# A minibinder against a Dyadobacter collagen-like protein

The binder covers a patch of strands and loops on a collagen-like protein from Dyadobacter, where a lysine-bearing loop lies beside a hydrophobic spot and a pair of aspartates. The target sequence may represent just one domain.

Target: MTKKLIPLLFVIAILFQGCKGDDGAPGVDGGTVLGTTFDLTKVNFTAANKYVTSYTFAATSPNVKVLESDLVLIYIYWGQDVLGNALDTWRLMPQTTYDTGLGALIYNFDRTVTDFSIFLDGNVDYSKLPASYTQNQTFRVVIIPSDFSSRKSGTVDYSDYEAVKKFYNIDESKIAKYPAK

Starting binder, 66 residues: GEPLLSPDELYHLQRIFVGKFPRGAPPPSDEEVRRQAEQFMNRRQFNEAERRQFLEFVERYIEALR

Co-folded model of the target and the binder:
């Protein structure tokens, strides 16, 4: 097999190893827009980053073109349930909590078609927050193409992550993870 | 480390700050915008150089609201 360009493509495939990372490849439904789910892990909110972390979709969803019409859902990991089942809980952002006793803390986000940011908000003094609220946080991002969501029969409560997971057939074993720097 | 905000950091902080003000209402007063900017920077522990950098943006934003 004389593969003058194909050996070059196999060198590119070696580069794919570097690009794969922890890729849980998004499911392809046969349309032009691919849905994806990924985790942002080890996220720290600090004075140094001004309590803001930001990402591009090009870095976190390299095989997906995100459109203005697509739904971008972000969940914050809220720990395991207390009923002895050790089930992970996820809360849809924006998420407000008063549990610190220091005022309102909000985990908020915004996005464009190219990037998104996750940031602390509210009226608390961020420098006084216990580390459990600012350090080693995990977020799950779910991107749902508009044509896929409009074709799906029925509705789903987006604040209920387990319902969203079932409704969109999210395969948690394939979720790519992007640790913060 | 360098204390200045990178262009990318500044862009995202500016976007978050502008998002504090409602659309469709009369614009906030200059004094309210400056007060919100001070709180915004204080909560996020901006150093002196970063504060000067961000305040240049805040003054341009105030001018644009007129």
């Amino acid at each position: 097999m004389t593969k003058k360009l194909i050996p070059l493509l196999f060198v590119i495939a070696i580069l794919f190893q570097g690009c794969k990372g922890d890729d849980g490849a998004p499911g392809v439904d046969g349309g032009t827009v691919l849905g994806t789910t990924f985790d942002l892990t080890k996220v720290n909110f600090t004075a140094a980053n001004k309590y803001v972390t930001s990402y591009t979709f090009a870095a976190t969803s390299p095989n997906v073109k995100v459109l203005e019409s697509d739904l971008v859902l972000i969940y914050i990991y809220w720990g395991q349930d207390v009923l002895g089942n050790a089930l992970d809980t996820w809360r849809l952002m924006p998420q407000t909590t008063y549990d610190t006793g220091l005022g309102a803390l909000i985990y908020n986000f915004d996005r464009t078609v190219t990037d998104f940011s996750i940031f602390l908000d509210g009226n608390v003094d961020y420098s006084k927050l216990p580390a459990s609220y600012t350090q080693n946080q995990t977020f799950r991002v779910v991107i749902i193409p508009s044509d896929f969501s409009s074709r799906k029969s029925g509705t789903v409560d987006y604040s209920d992550y387990e319902a969203v997971k079932k409704f969109y057939n999210i395969d948690e074993s394939k979720i790519a993870k992007y640790p913060a720097k | 480390g360098e204390p200045l905000l990178s262009p990318d950091e500044l862009y995202h902080l500016q976007r978050i700050f502008v998002g504090k003000f409602p659309r469709g209402a009369p614009p906030p007063s200059d004094e309210e915008v400056r007060r919100q900017a001070e709180q915004f920077m204080n909560r996020r522990q901006f150093n002196e150089a970063e504060r000067r950098q961000f305040l240049e943006f805040v003054e341009r934003y105030i001018e644009a609201l007129r």

The binder's first helix lies across target Val52, Phe119, Asp110 and Asp115. The end of its second helix reaches target Tyr126, and several of its side chains gather around target Lys50.

All structures here are predicted, and the effect of each replacement is inferred from the modelled interface rather than measured. Each candidate is compared with the baseline, the best design up to that point.

## 1. Arg43 to Tyr

Binder Arg43, in the second helix, rests against target Asn123 and Tyr126. Tyrosine is strongly disfavored by the calculation. No reliable binding mode emerges, perhaps because a rigid ring fits this loop edge less readily than a flexible chain.

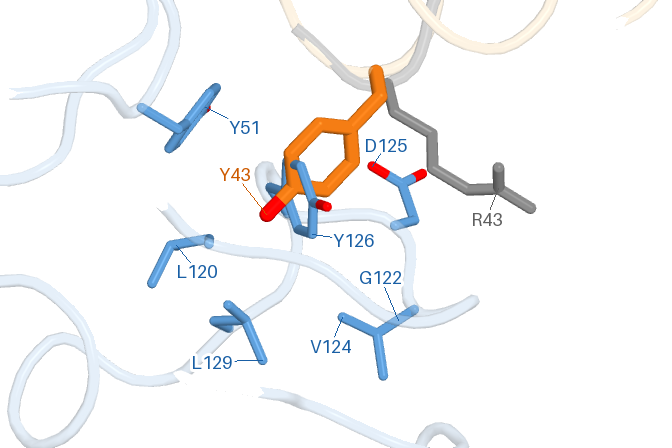
Arg43 to Tyr near target Val124 and Tyr126, overlaid on the baseline pose, with the old side chain gray, the new one orange and target residues blue. Throughout, dashed lines are the polar contacts of just the one model drawn; the description keeps to bonds found in a majority of the models.

## 2. Tyr11 to Phe

In the first helix, binder Tyr11 only grazes target Thr112 and Asp115. The predicted effect of removing its hydroxyl is sharply negative, and the binder's placement becomes uncertain. Such light contacts do not explain so large a loss.

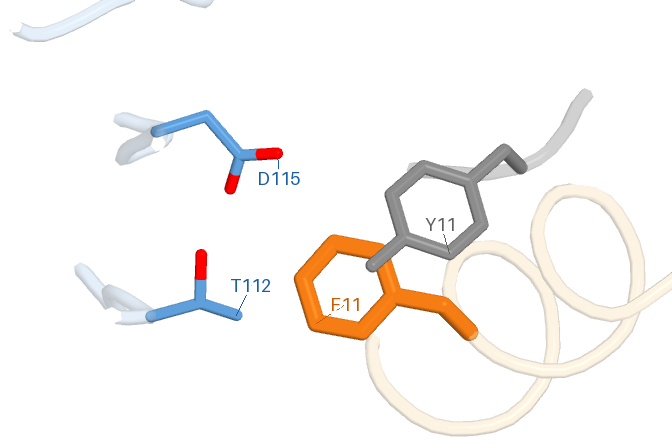
Tyr11 to Phe beside target Thr112 and Asp115, overlaid on the baseline pose.

## 3. Phe46 to Glu

Phe46, in the binder loop after the second helix, lies against target Lys50. Glutamate is computed to be very unfavorable, leaving no dependable model of the complex. An acid could pair with the lysine's charge, but it probably cannot replace the ring's broad nonpolar surface.

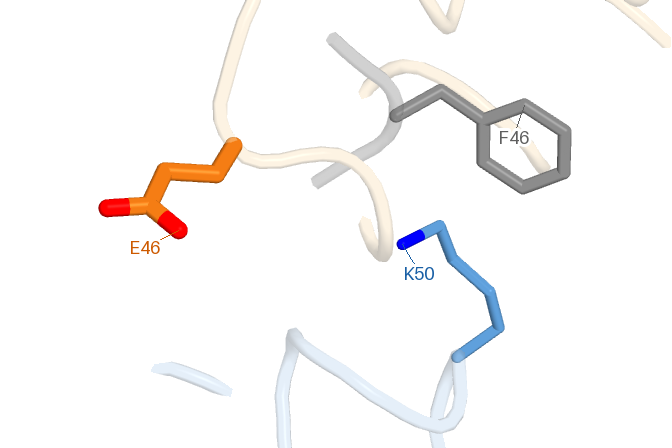
Phe46 to Glu beside target Lys50, overlaid on the baseline pose.

## 4. Leu5 to Ala and Arg15 to Gln

Binder Leu5, in the opening loop, touches target Lys50, while Arg15 in the first helix forms salt bridges with target Asp110 and Asp115. The calculation heavily disfavors the pair. The docking is no longer well defined, and lost packing, lost charge or both could be responsible.

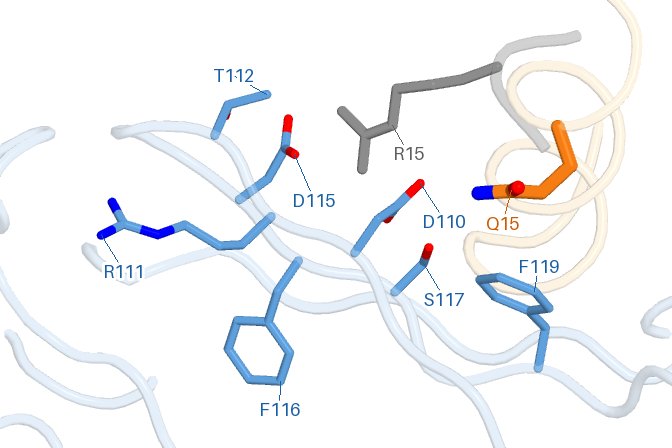
Arg15 to Gln near target Asp110 and Asp115, overlaid on the baseline pose.

## 5. Ile16 to Gly

Ile16, in the binder's first helix, sits on target Val52 and Phe119. Glycine has a large negative predicted effect, with no trustworthy placement. It likely both uncovers the hydrophobic spot and loosens the helix.

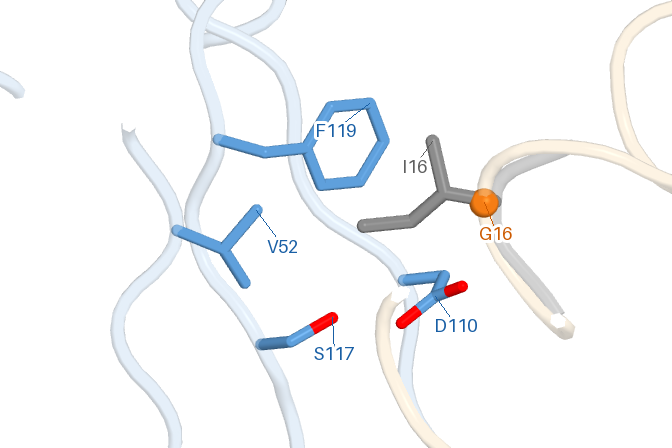
Ile16 to Gly, with target Val52 and Phe119.

## 6. Arg43 to Gln and Arg60 to Glu

Binder Arg43 contacts target Asn123 and Tyr126, whereas Arg60, in the third helix, has no consistent partner on the target. Together the replacements are favored by the calculation, and both enter the baseline.

Gln43 keeps the Tyr126 contact and hydrogen bonds to the backbone of target Gly122 and Val124, and Glu60 meets target Lys3. An amide suits exposed backbone, which may explain the gain, but neither replacement is tested alone.

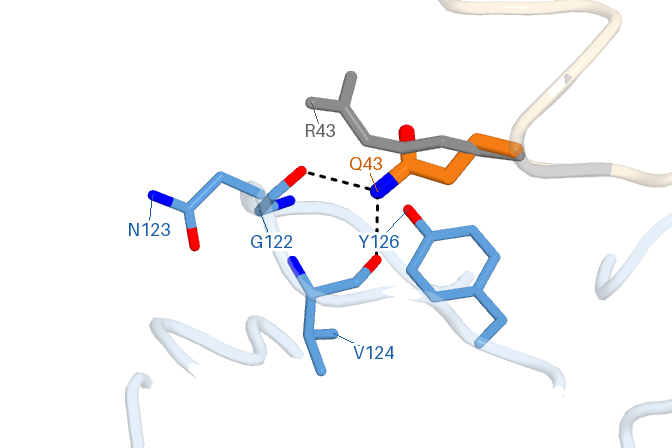
Arg43 to Gln beside target Gly122, Val124 and Tyr126, with the old binder overlaid on the new pose.

## 7. Leu13 to Ala and Arg44 to Glu

Binder Leu13, in the first helix, leans on target Lys50. Arg44, ending the second helix, hydrogen bonds to the backbone of target Lys50 and Leu120 and lies against Lys50, Tyr51 and Tyr126. This candidate is computed to be highly unfavorable.

The binder docks differently, and neither new side chain keeps a lasting target contact. Alanine has less reach and glutamate cannot donate hydrogen bonds to carbonyls, so either could contribute.

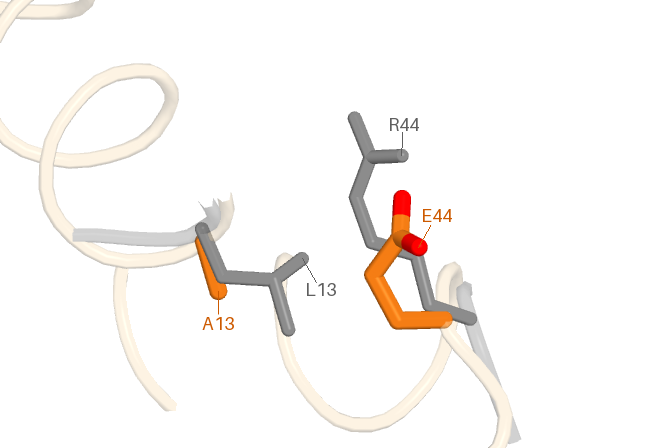
Arg44 to Glu and Leu13 to Ala, with the old binder overlaid on the new pose and no target residue near enough to draw.

## 8. Arg44 to Lys

This replacement keeps the charge of binder Arg44, which spans target Lys50, Tyr51, Leu120 and Tyr126. The predicted effect is negative. The lysine retains the backbone hydrogen bond and packing at target Lys50 but loses the other partners. Positive charge alone is apparently not what this position needs.

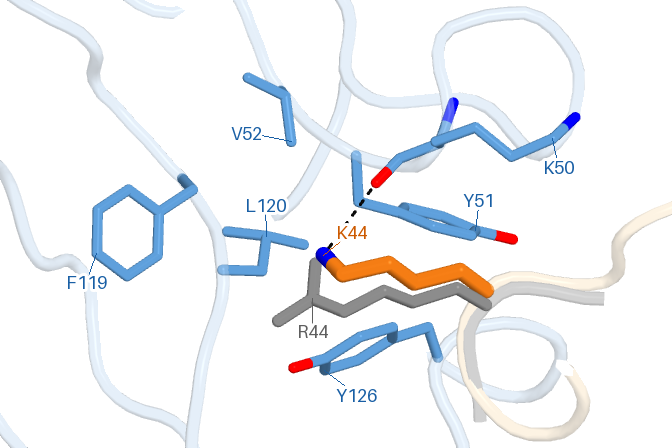
Arg44 to Lys among target Lys50, Tyr51, Leu120 and Tyr126.

## 9. Glu9 to Leu

Binder Glu9, early in the first helix, makes no persistent contact with the target. Leucine is computed to be favorable and joins the baseline.

Leu9 settles against target Asn49 and Val52, plausibly extending the nonpolar contact that binder Ile16 makes. Binder His12 and Arg15 give up hydrogen bonds to target Ser117, although His12 now rests against it. A backbone hydrogen bond also appears between binder Gln45 and target Lys50.

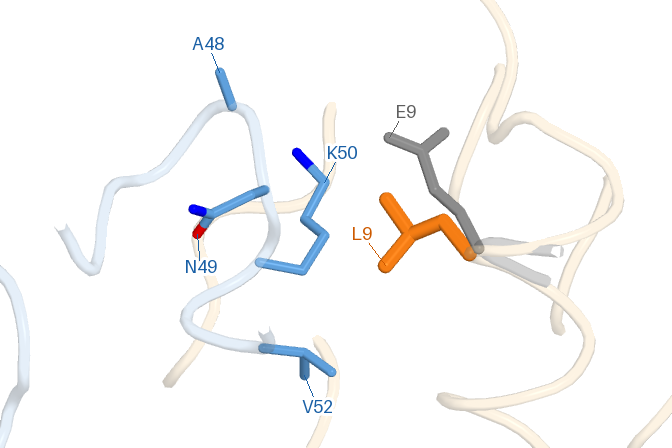
Glu9 to Leu, with target Asn49, Lys50 and Val52.

## 10. His12 to Leu and Gln14 to Ala

In the binder's first helix, His12 touches target Ser54, Asp115 and Ser117, while Gln14 has no regular partner on the target. The predicted effect is roughly neutral, and the baseline stands.

The binder shifts, Leu12 meets target Val52 and Ser54, and Ala14 stays unengaged. Binder Arg15 stops packing against target Asp110, so gains and losses may cancel.

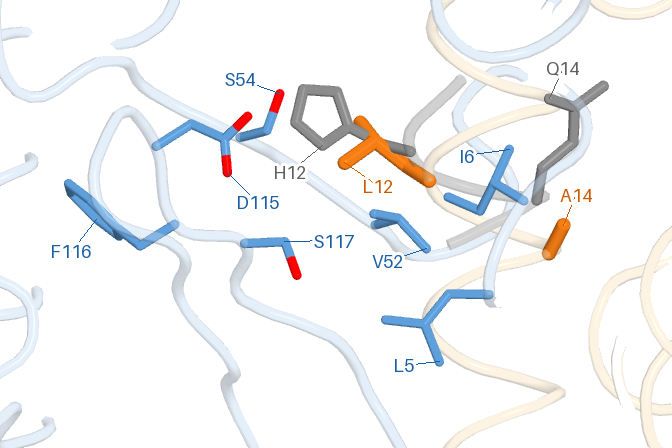
His12 to Leu and Gln14 to Ala, with target Val52, Ser54, Asp115 and Ser117.

## 11. Gln14 to Ala

Here binder Gln14, which does not steadily engage the target, is replaced alone. The calculation strongly disfavors it and yields no convincing complex. Contacts offer no explanation. Since the same alanine is tolerated alongside Leu12, its effect seems to depend on context.

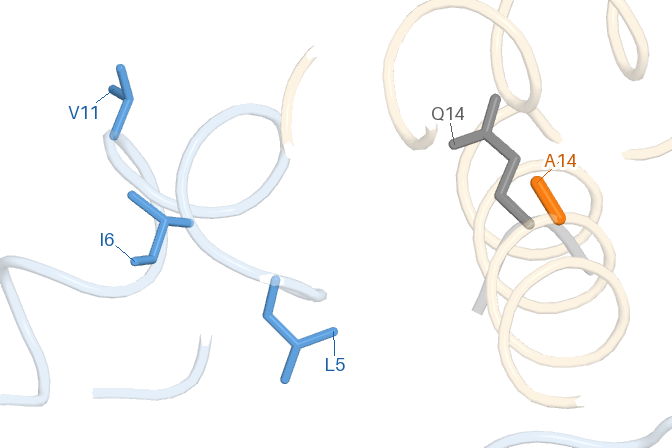
Gln14 to Ala, with target Leu5, Ile6 and Val11.

## 12. Phe46 to Thr

The ring of binder Phe46 covers part of target Lys50. Threonine is computed to be unfavorable. It only brushes the lysine, and although binder Leu9 gains contact there, binder Arg15 loses its packing against target Asp110. Like glutamate, threonine probably offers too little nonpolar surface.

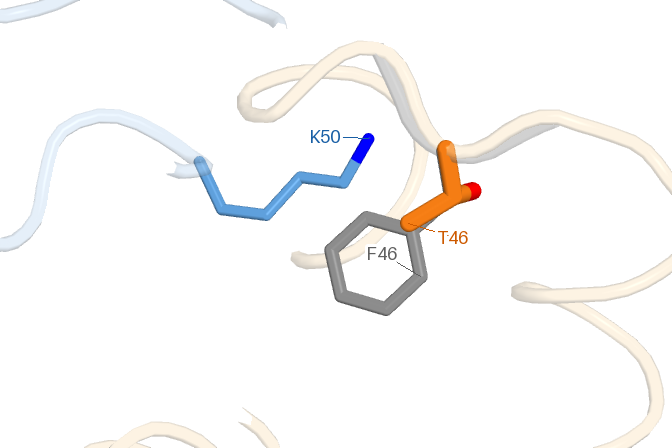
Phe46 to Thr beside target Lys50.

## 13. Glu50 to Arg

Binder Glu50, in the third helix, forms a salt bridge with target Lys50. Reversing its charge has a strongly negative predicted effect. The binder cannot be placed with confidence, as might be expected when attraction turns to repulsion.

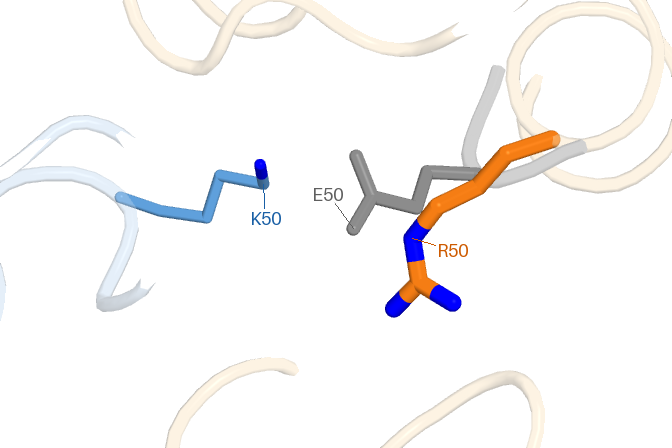
Glu50 to Arg beside target Lys50, overlaid on the baseline pose.

## 14. Glu50 to Val

An uncharged side chain now replaces binder Glu50, the salt-bridge partner of target Lys50. Valine is heavily disfavored by the calculation. It scarcely reaches the lysine, and binder Gln45 loses the backbone hydrogen bond with that residue while gaining packing against target Tyr51. Taken with the arginine result, this suggests that the salt bridge itself matters.

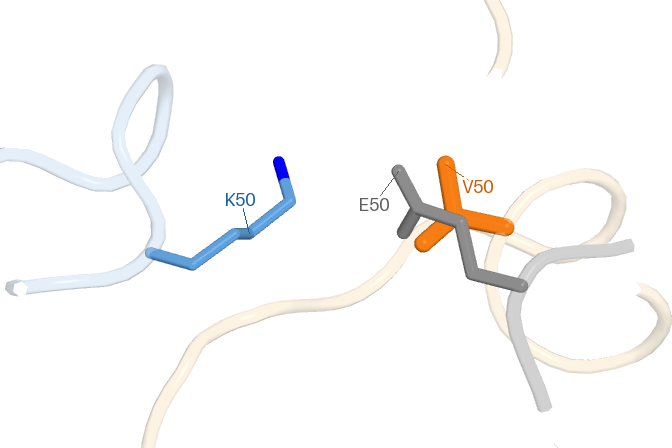
Glu50 to Val beside target Lys50.

## 15. Arg44 to Asn

Binder Arg44 bonds to the backbone of target Lys50 and Leu120 and contacts Tyr51 and Tyr126. With asparagine the calculation shows little change, and the baseline keeps arginine.

Asn44 holds only the hydrogen bond to the target Lys50 backbone, while binder Gln45 gains packing against target Tyr51. That may compensate, but the contacts do not clearly explain why asparagine fares better than lysine.

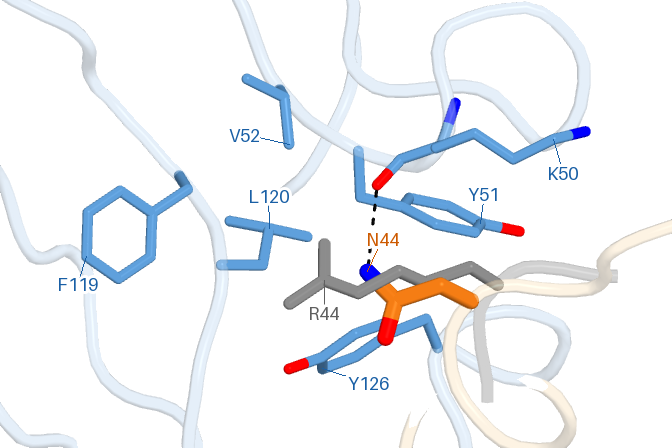
Arg44 to Asn among target Lys50, Tyr51, Leu120 and Tyr126.

## 16. Arg23 to Ala

Binder Arg23, in the loop after the first helix, has no sustained contact with the target. The predicted effect of alanine is positive, and it is carried forward. Ala23 makes no steady contact either, so any benefit is presumably indirect, perhaps through loop shape or overall charge.

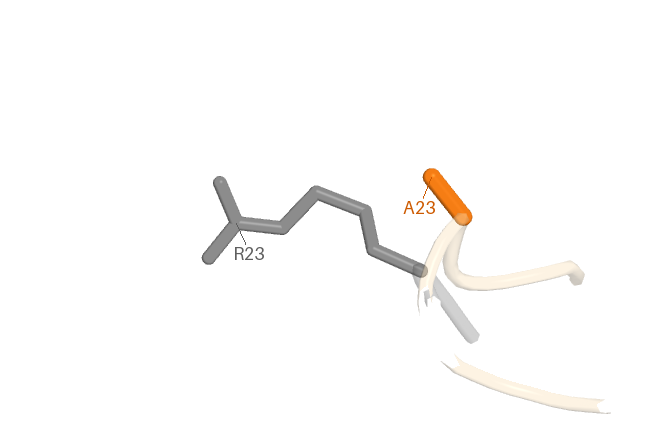
Arg23 to Ala, with the old binder overlaid on the new pose and no target residue near enough to draw.

## What this target wants from a binder

The best design is candidate 16, which combines Glu9 to Leu, Arg23 to Ala, Arg43 to Gln and Arg60 to Glu. Its interface is predicted with confidence and is computed to be far more favorable than the starting one.

Final binder: GEPLLSPDLLYHLQRIFVGKFPAGAPPPSDEEVRRQAEQFMNQRQFNEAERRQFLEFVEEYIEALR

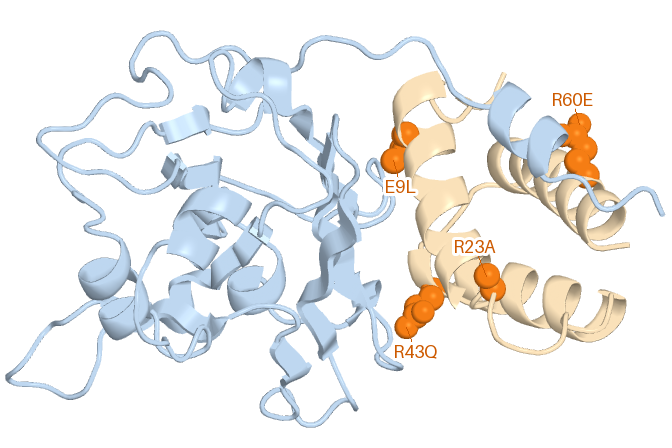
The final complex, with the target pale blue, the binder pale orange and side chains that differ from the start as orange spheres.

The predictions favor enclosing target Lys50 with an acid at binder position 50 and a large nonpolar side chain at 46. Binder Leu5 and Leu13 also line this site, though neither is tested alone. Over target Val52 and Phe119, they favor the aliphatic pair of binder Leu9 and Ile16.

The surrounding contacts are more polar. Binder Arg15 pairs with target Asp110 and Asp115, Asp8 and His12 hydrogen bond to target Ser54, and Gln45 bonds to target Tyr51. Binder Gln43 and Arg44 bond to target backbone, with asparagine a comparable option at 44. Glu60 has no steady contact in the final model, and its contribution remains unknown.

The predictions argue against tyrosine at binder position 43, lysine at 44, glycine at 16, small or acidic residues at 46, and loss of the acid at 50. They also favor keeping binder Tyr11 and Gln14 in this design, even though those residues make little or no contact with the target.